Substitutions in a minibinder against a DUF3304 domain-containing protein

A methionine on a strand of the target, just beyond two adjacent cysteines, offered its flexible, nonpolar side chain to a 91-residue minibinder. The target was a DUF3304 domain-containing protein from Pseudomonadota. Every structure and binding outcome described here was computed, and none was measured.

Target sequence: MGIAACRQHDPAEDGMPVTLTGIDHLADHLSVQEFSVDGTSGAQAGKGGTTVCCVMLPYKWHPDTRVTVRWNVTNWRDCKGDEYEAVVPVEKYDEPDHMWVHFLADGKVRVVSSAYGAAKANAPGSRHPVKDPIPKKHPWDDYPPFVHCKKSFE

Starting binder sequence: GPGDILVAFLPAEVAGKDHYVAIVLMQRKRQLKFVLFDAKTLKEVKAKSVFINSLDPEHEQTEKNKVLARLPGEKFLITLTEEKIDIEEVN

Predicted structure:
């Protein structure tokens, strides 16, 4: 379906909305409970599956394509939360598709636009981080809510 | 659980300026969300949602700045202005 504006537009000069999912590569005791991209609230980042709409990406990728990502990191072992923000380049894509926001173990964030999901990181043409495994456990498996951290985080 | 679904992405004009509006079905929240984007920057300018009884919306853009959303037993007129996204339930 093409996008029509009130004036003549070359679709290659415009953008399109993409859905997004946050992928949490952090240690077993950490989580990203909330994040946003360019003001659009994401759900809890997880092992994949939660889809939020929408952020716009330019139809044609260029080297300056960037988004502002805000996120928290909840530490369930130490009962603390921290908030972060970064301007993150969107990695090169041929066509805009679903946005995957990867919260890496070293604290960095990668933003990948791809039809391939995080579970198919090894598929031909996938650009997901393959060397940064997605931990299988959630923090609440070892640190049940309201048991270990009886007070609010922070 | 079921995530957000992009129902529509439409060109819009607000106060003579080009925009886009996305209509989003937030299934878990049982809400229909309208997100207004500036056509030049591609950044969200404002958003507003309304609770809905059905998860089966249809839409029709009736003017450059107006969208009619129809669901079983509910009808909403969305008007896009410089100040706000106005959502009015109508007959």
């Amino acid at each position: 379906m093409g996008i029509a504006a009130c004036r003549q537009h070359d679709p290659a000069e415009d953008g399109m909305p993409v859905t997004l999912t946050g992928i949490d590569h952090l240690a077993d005791h950490l989580s990203v409970q909330e994040f946003s991209v360019d003001g659009t609230s994401g759900a809890q980042a997880g092992k994949g599956g939660t889809t939020v709409c929408c952020v716009m990406l330019p139809y044609k990728w260029h080297p300056d394509t960037r988004v502002t990502v805000r996120w928290n990191v909840t530490n369930w072992r130490d009962c603390k939360g921290d908030e972060y923000e970064a301007v993150v380049p969107v990695e090169k894509y041929d066509e805009p598709d679903h946005m995957w926001v990867h919260f890496l173990a070293d604290g960095k964030v990668r933003v990948v636009s791809s039809a391939y999901g995080a579970a198919k990181a090894n598929a031909p043409g996938s650009r997901h981080p393959v060397k940064d495994p997605i931990p299988k456990k959630h923090p609440w498996d070892d640190y049940p809510p309201f048991v270990h951290c009886k007070k609010s985080f922070e | 659980g079921p995530g957000d679904i992009l129902v529509a992405f439409l060109p819009a004009e607000v106060a003579g300026k080009d925009h886009y509006v996305a209509i989003v079905l937030m299934q878990r929240k049982r809400q229909l969300k309208f997100v207004l984007f500036d056509a030049k920057t591609l950044k969200e300018v404002k958003a507003k949602s309304v609770f809905i009884n059905s998860l089966d919306p249809e839409h029709e853009q009736t003017e450059k700045n107006k969208v009619l959303a129809r669901l079983p037993g509910e009808k909403f007129l969305i008007t896009l202005t410089e100040e706000k996204i106005d959502i009015e339930e109508v007959n």

In the starting model, that methionine, target Met56, lay against binder Phe9, Tyr20, Phe37 and Leu42. Binder Asp4, Leu6, Val24 and Lys33 gathered around target Cys53, while binder Lys43 and Glu44 reached the target loop carrying Asp38 and Thr40. Each round altered the reference, meaning the best design so far, and was judged against it.

Round 1 made p.Val24Ala/p.Leu42Gly in the starting binder. Val24, on the second strand, had rested on target Cys53, and Leu42, in a loop, on target Met56 and Pro58. The pair was a large predicted loss for binding and was dropped. No reliable complex emerged, probably because trimming both side chains removed nonpolar packing, though their shares could not be separated.

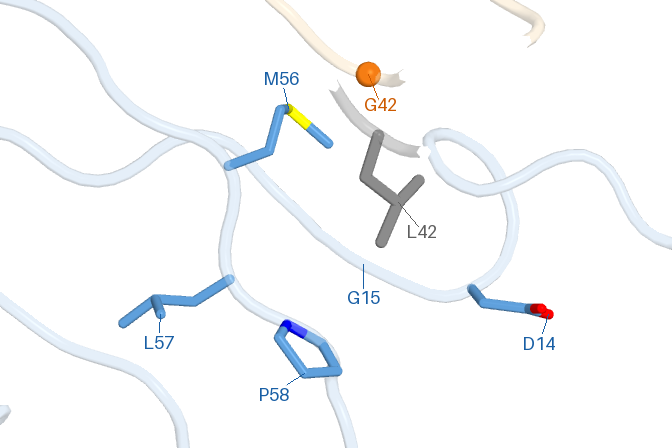
The p.Leu42Gly site with target Asp14, Met56 and Pro58, showing the old side chain in gray, the new residue in orange and target residues in blue. Throughout, dashed lines are the polar contacts of just the one model drawn; some don't hold up in repeat predictions, and the text doesn't count them.

Round 2 tested p.Phe37Tyr/p.Leu42Thr. Binder Phe37, on the third strand, had shared target Met56 with Leu42. Against the target, this form was predicted to perform far worse than the reference, and it had no dependable placement. Each substitution brought a hydroxyl to a nonpolar contact, where it may have lacked a hydrogen-bond partner.

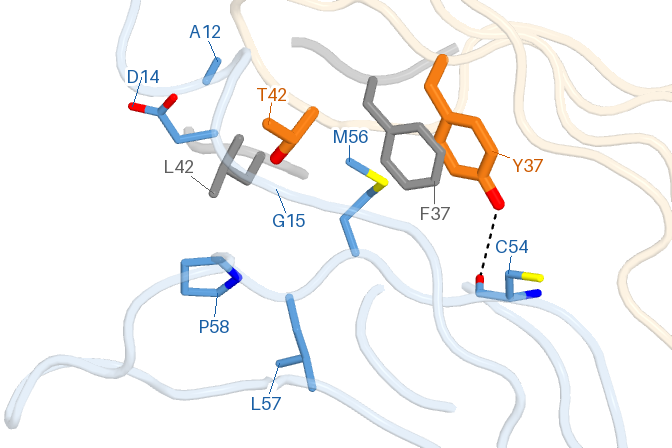
The p.Phe37Tyr/p.Leu42Thr sites with target Cys54, Met56 and Pro58.

Round 3 introduced p.Asp18Lys/p.Leu42Arg. Binder Asp18, on the second strand, had only grazed target Arg7, while Leu42 covered target Met56 and Pro58. According to the prediction, the pair made the binder much worse at holding the target. Its position became uncertain. Lysine may have repelled target Arg7, or the new arginine may have suited the nonpolar patch poorly.

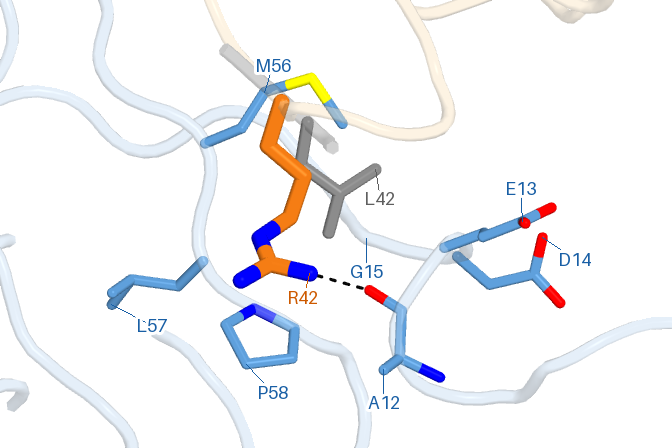
The p.Leu42Arg site with target Asp14, Met56 and Pro58.

Round 4 made p.Lys64Phe in a binder loop, where the lysine had no lasting contact with the target. The substitution was a predicted gain for binding and entered the reference. Phe64 lay against target Arg7, the binder shifted, and its Tyr20 and Leu42 gained packing against target Asp14. An aromatic ring can pair favorably with arginine, which plausibly made it a better neighbor than another positive charge.

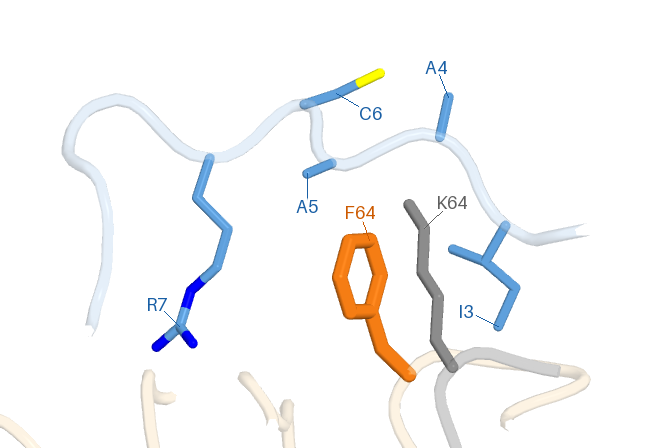
The p.Lys64Phe site with target Ile3, Ala4 and Arg7.

Round 5 tried p.Glu44Arg/p.Glu63Met. Binder Glu44, in a loop, had hydrogen-bonded to target Thr40, whereas Glu63, on the fifth strand, had no regular partner. In the model, this form performed worse than the reference and was set aside. Arg44 leaned on target Gly39, and binder Phe37 picked up target Val55. These contacts did not explain the decline, which might have reflected the removal of two negative charges and the addition of a positive one.

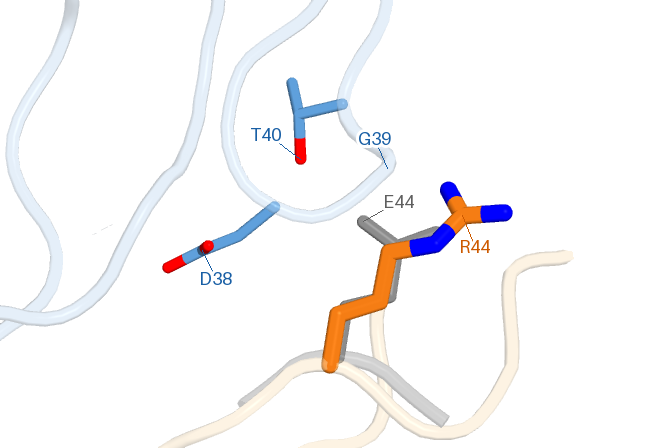
The p.Glu44Arg site with target Asp38, Gly39 and Thr40.

Round 6 placed p.Asp4Pro/p.Arg28Gln in binder loops. Asp4 had formed a backbone-to-backbone hydrogen bond with target Thr51, nestled against Val52 and Cys53, and hydrogen-bonded to the Cys53 backbone. Binder Arg28 had merely brushed target Thr50. The prediction left this binder far worse at holding the target, with no trustworthy arrangement. Proline lacks an amide hydrogen and restricts the backbone, so it may have disrupted the pairing, although it was not tested alone.

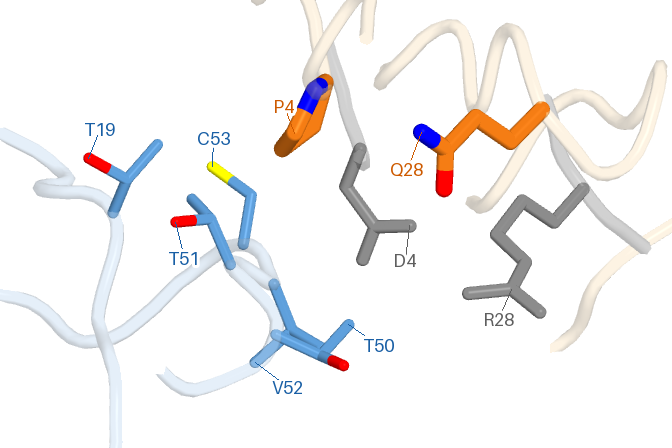
The p.Asp4Pro/p.Arg28Gln sites with target Thr50, Thr51, Val52 and Cys53.

Round 7 combined p.Lys43Arg/p.Glu44Arg. Binder Lys43 had formed a salt bridge with target Asp38 and a hydrogen bond to the backbone of target Arg66, and its loop neighbor Glu44 had bonded to target Thr40. The combination was a heavy computed loss for binding. The complex was left unresolved, perhaps because adjacent bulky arginines could not reproduce that polar geometry.

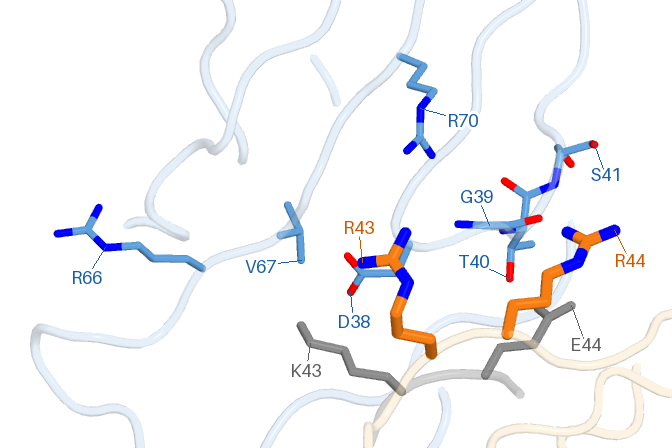
The p.Lys43Arg/p.Glu44Arg variant laid onto the reference pose, with target Asp38, Thr40 and Arg66.

Round 8 made p.Phe37Met alone, replacing the binder ring that met target Met56. Against the target, the methionine form was predicted to fare much worse than the reference. No convincing binding mode was found. Since methionine is also nonpolar, the result suggested a need for the ring's broad, rigid shape.

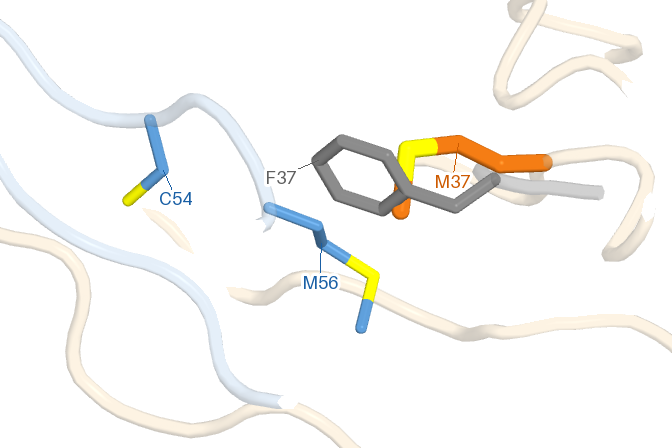
The p.Phe37Met variant laid onto the reference pose, with target Cys54 and Met56.

Round 9 put p.Leu6Lys on the binder's first strand, where leucine had touched target Pro17 and Cys53. According to the prediction, it made the binder far worse at holding the target. The binder could not be placed reliably, likely because burying a charge against proline and cysteine would strip away its water without supplying a countercharge.

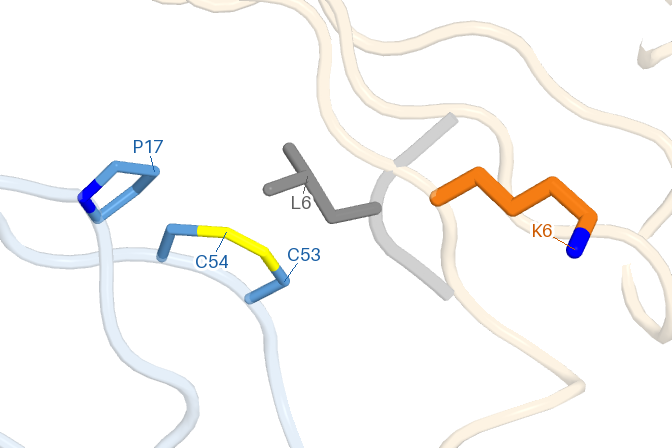
The p.Leu6Lys variant laid onto the reference pose, with target Pro17, Cys53 and Cys54.

Round 10 tested p.Phe9Val/p.Phe64Ser. Binder Phe9, on the first strand, had spanned target Pro17 and Met56, and Phe64 had met target Arg7. The pair was a large predicted loss for binding and gave no settled complex. The smaller side chains probably could not cover the surfaces that the rings had, but neither could be blamed individually.

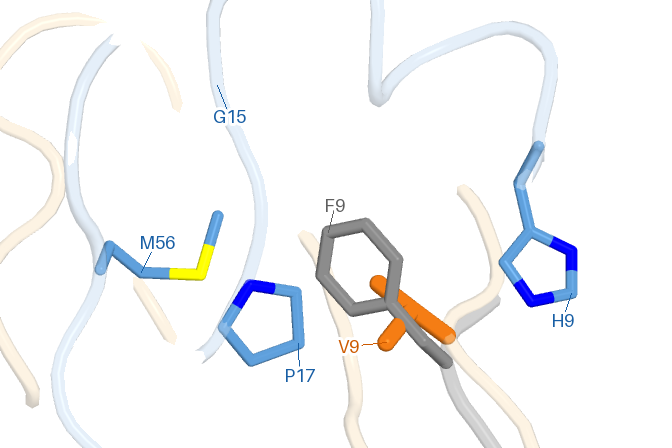
The p.Phe9Val site with target Pro17 and Met56.

Round 11 introduced p.Glu44Leu/p.Arg70Thr. Binder Glu44 had hydrogen-bonded to target Thr40, and Arg70, on the sixth strand, had made no consistent contact. This form was predicted to perform better than the reference, and both substitutions were carried forward with Phe64. Leu44 only skimmed target Asp38, Gly39 and Thr40, and Thr70 found no steady partner. The hydrogen bond thus appeared dispensable, but these contacts offered no clear reason for the gain.

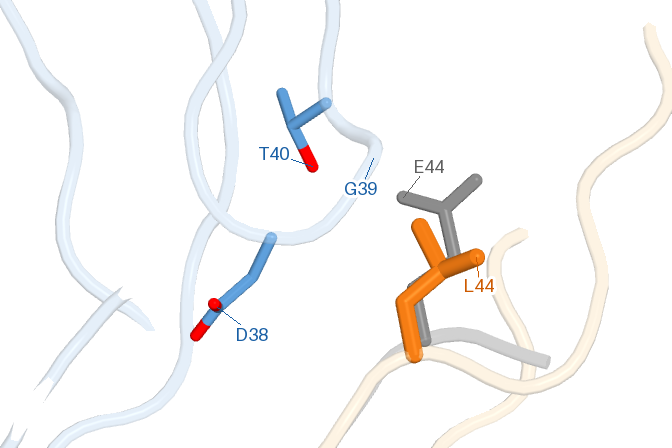
The p.Glu44Leu site with target Asp38, Gly39 and Thr40.

Round 12 made p.Lys33Leu on the binder's third strand, where lysine had hydrogen-bonded to the backbone of target Cys53. In the prediction, it made the binder much worse at holding the target. No credible placement remained. A leucine side chain cannot donate a hydrogen bond, so a link that positioned the strand was probably lost.

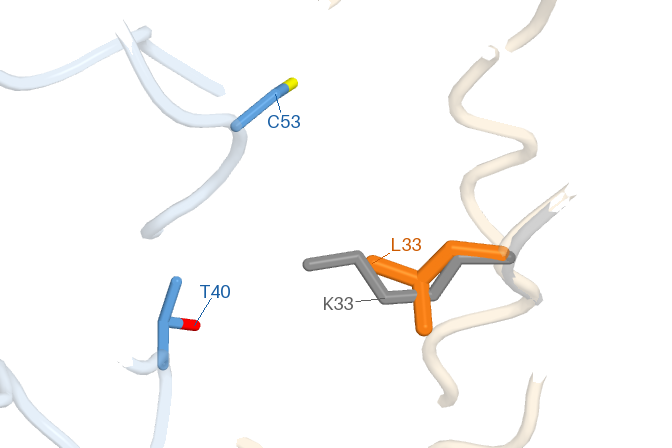
The p.Lys33Leu variant laid onto the reference pose, with target Thr40 and Cys53.

Round 13 tried p.Ala12Gly/p.Tyr20Asn. Binder Ala12, on the first strand, had hydrogen-bonded through its backbone to target Arg7. Tyr20, on the second, had lain against target Pro11, Asp14 and Met56 and hydrogen-bonded to Asp14. The pair was a steep modelled loss for binding. The binder shifted, Gly12 kept no stable contact, and Asn20 scarcely reached Met56. Binder Leu44 gained target Gly39, while Phe64 lost its contact with target Ile3. The missing ring, a looser backbone at glycine, or both could have been responsible.

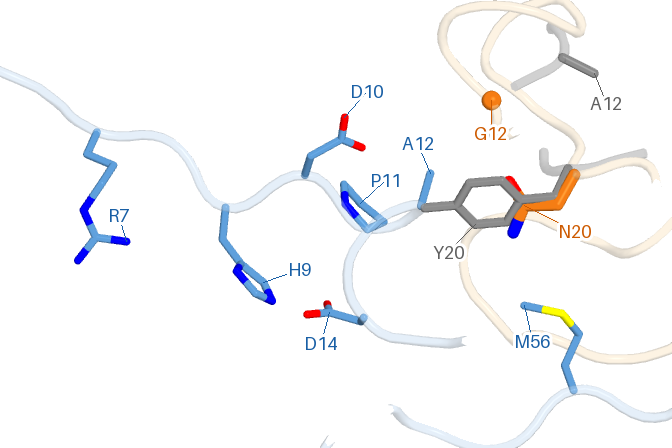
The p.Ala12Gly/p.Tyr20Asn sites with target Arg7, Pro11, Asp14 and Met56.

Round 14 made p.His19Gln on the binder's second strand, where the histidine backbone had hydrogen-bonded to target Arg7. Against the target, the glutamine form was computed to perform far worse than the reference. Gln19 held no lasting contact, binder Phe64 left target Ile3, and Leu44 settled on target Gly39. Because the lost bond had involved the backbone, histidine may have acted indirectly by supporting the local shape.

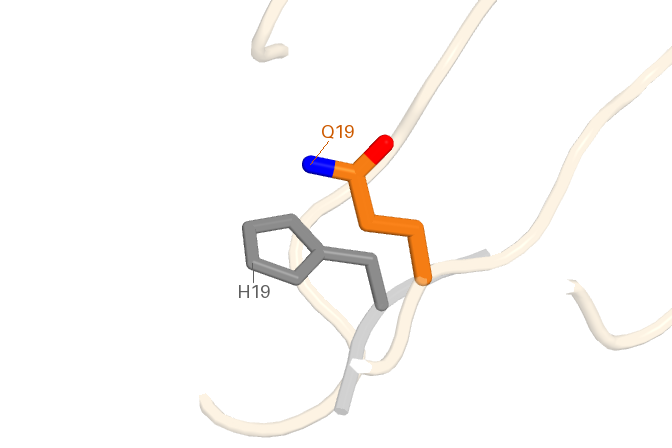
The p.His19Gln site, with no target residue near enough to be drawn.

Round 15 paired p.Phe9Val/p.Lys43Arg. Binder Phe9 had by then touched target Pro11 as well as Pro17 and Met56, and Lys43 had linked target Asp38 and Arg66. According to the prediction, the pair made the binder far worse at holding the target, leaving its orientation unclear. Lost ring packing or a poorer fit for arginine was plausible, but neither substitution was isolated.

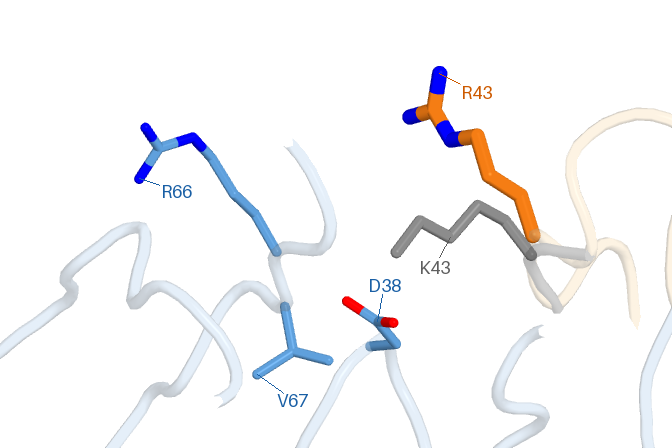
The p.Lys43Arg site laid onto the reference pose, with target Asp38, Arg66 and Val67.

Round 16 applied p.Phe37Met to the newer reference, in which the binder ring had contacted both target Cys54 and Met56. It was again a large predicted loss for binding, without a dependable complex. The same result in two backgrounds strengthened the inference that ring shape mattered here.

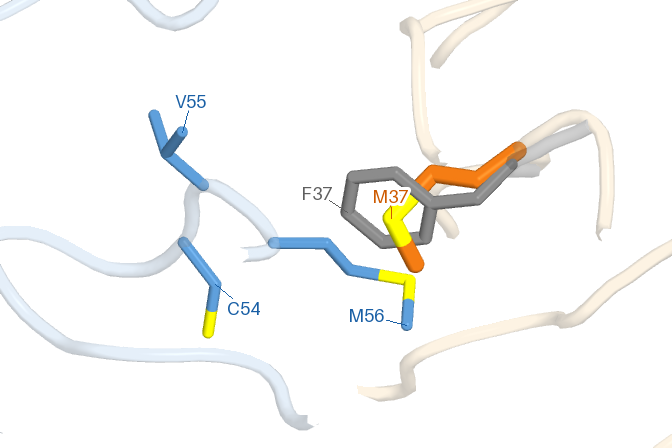
The p.Phe37Met variant laid onto the reference pose, with target Cys54, Val55 and Met56.

Round 17 tested p.Phe9Asn, changing the binder ring that had sat among target Pro11, Pro17 and Met56. The asparagine form was predicted to perform much worse than the reference and took no well-defined position. A short polar amide was presumably a poor match for proline rings and methionine, consistent with the losses in both variants carrying the smaller valine here.

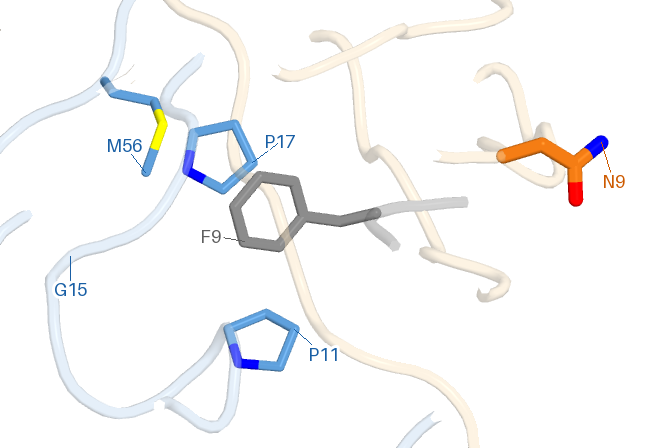
The p.Phe9Asn variant laid onto the reference pose, with target Pro11, Pro17 and Met56.

The best design overall came from round 11 and carried p.Glu44Leu/p.Lys64Phe/p.Arg70Thr. Its predicted binding was far better than that of the start, and its interface was modelled with confidence.

Final binder sequence: GPGDILVAFLPAEVAGKDHYVAIVLMQRKRQLKFVLFDAKTLKLVKAKSVFINSLDPEHEQTEFNKVLATLPGEKFLITLTEEKIDIEEVN

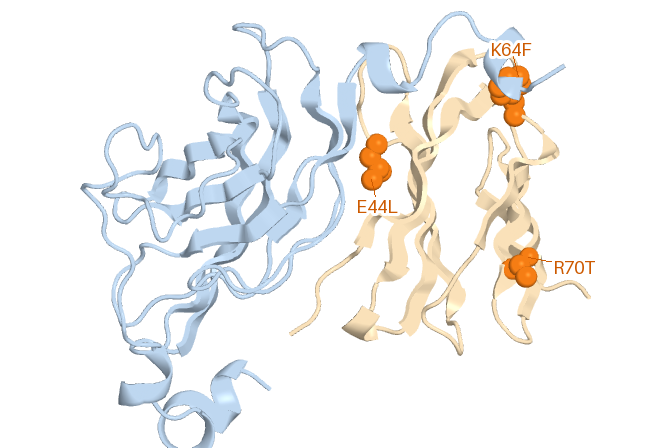
The whole final complex, with the target in pale blue, the binder in pale orange and the side chains of p.Glu44Leu/p.Lys64Phe/p.Arg70Thr as orange spheres.

The predictions favored a binder that surrounded target Met56 and the nearby prolines with aromatic rings at positions 9, 20 and 37 and leucine at 42. Around target Cys53, they favored nonpolar Leu6 and Val24 alongside hydrogen bonds from Asp4 and Lys33. Elsewhere, the preferred binder kept Lys43 at target Asp38, kept Ala12 and His19 with their backbones at target Arg7, and placed phenylalanine at 64, near target Ile3. Single substitutions supported the choices at 6, 9, 19, 33, 37 and 64, while the others, including Leu44 with Thr70, rested on paired changes. The predictions disfavored variants that shrank the nonpolar side chains or made them polar or charged, replaced the ring at 37 with a flexible chain, removed the donor at 33, or carried proline at 4 or arginine at 43 or 44.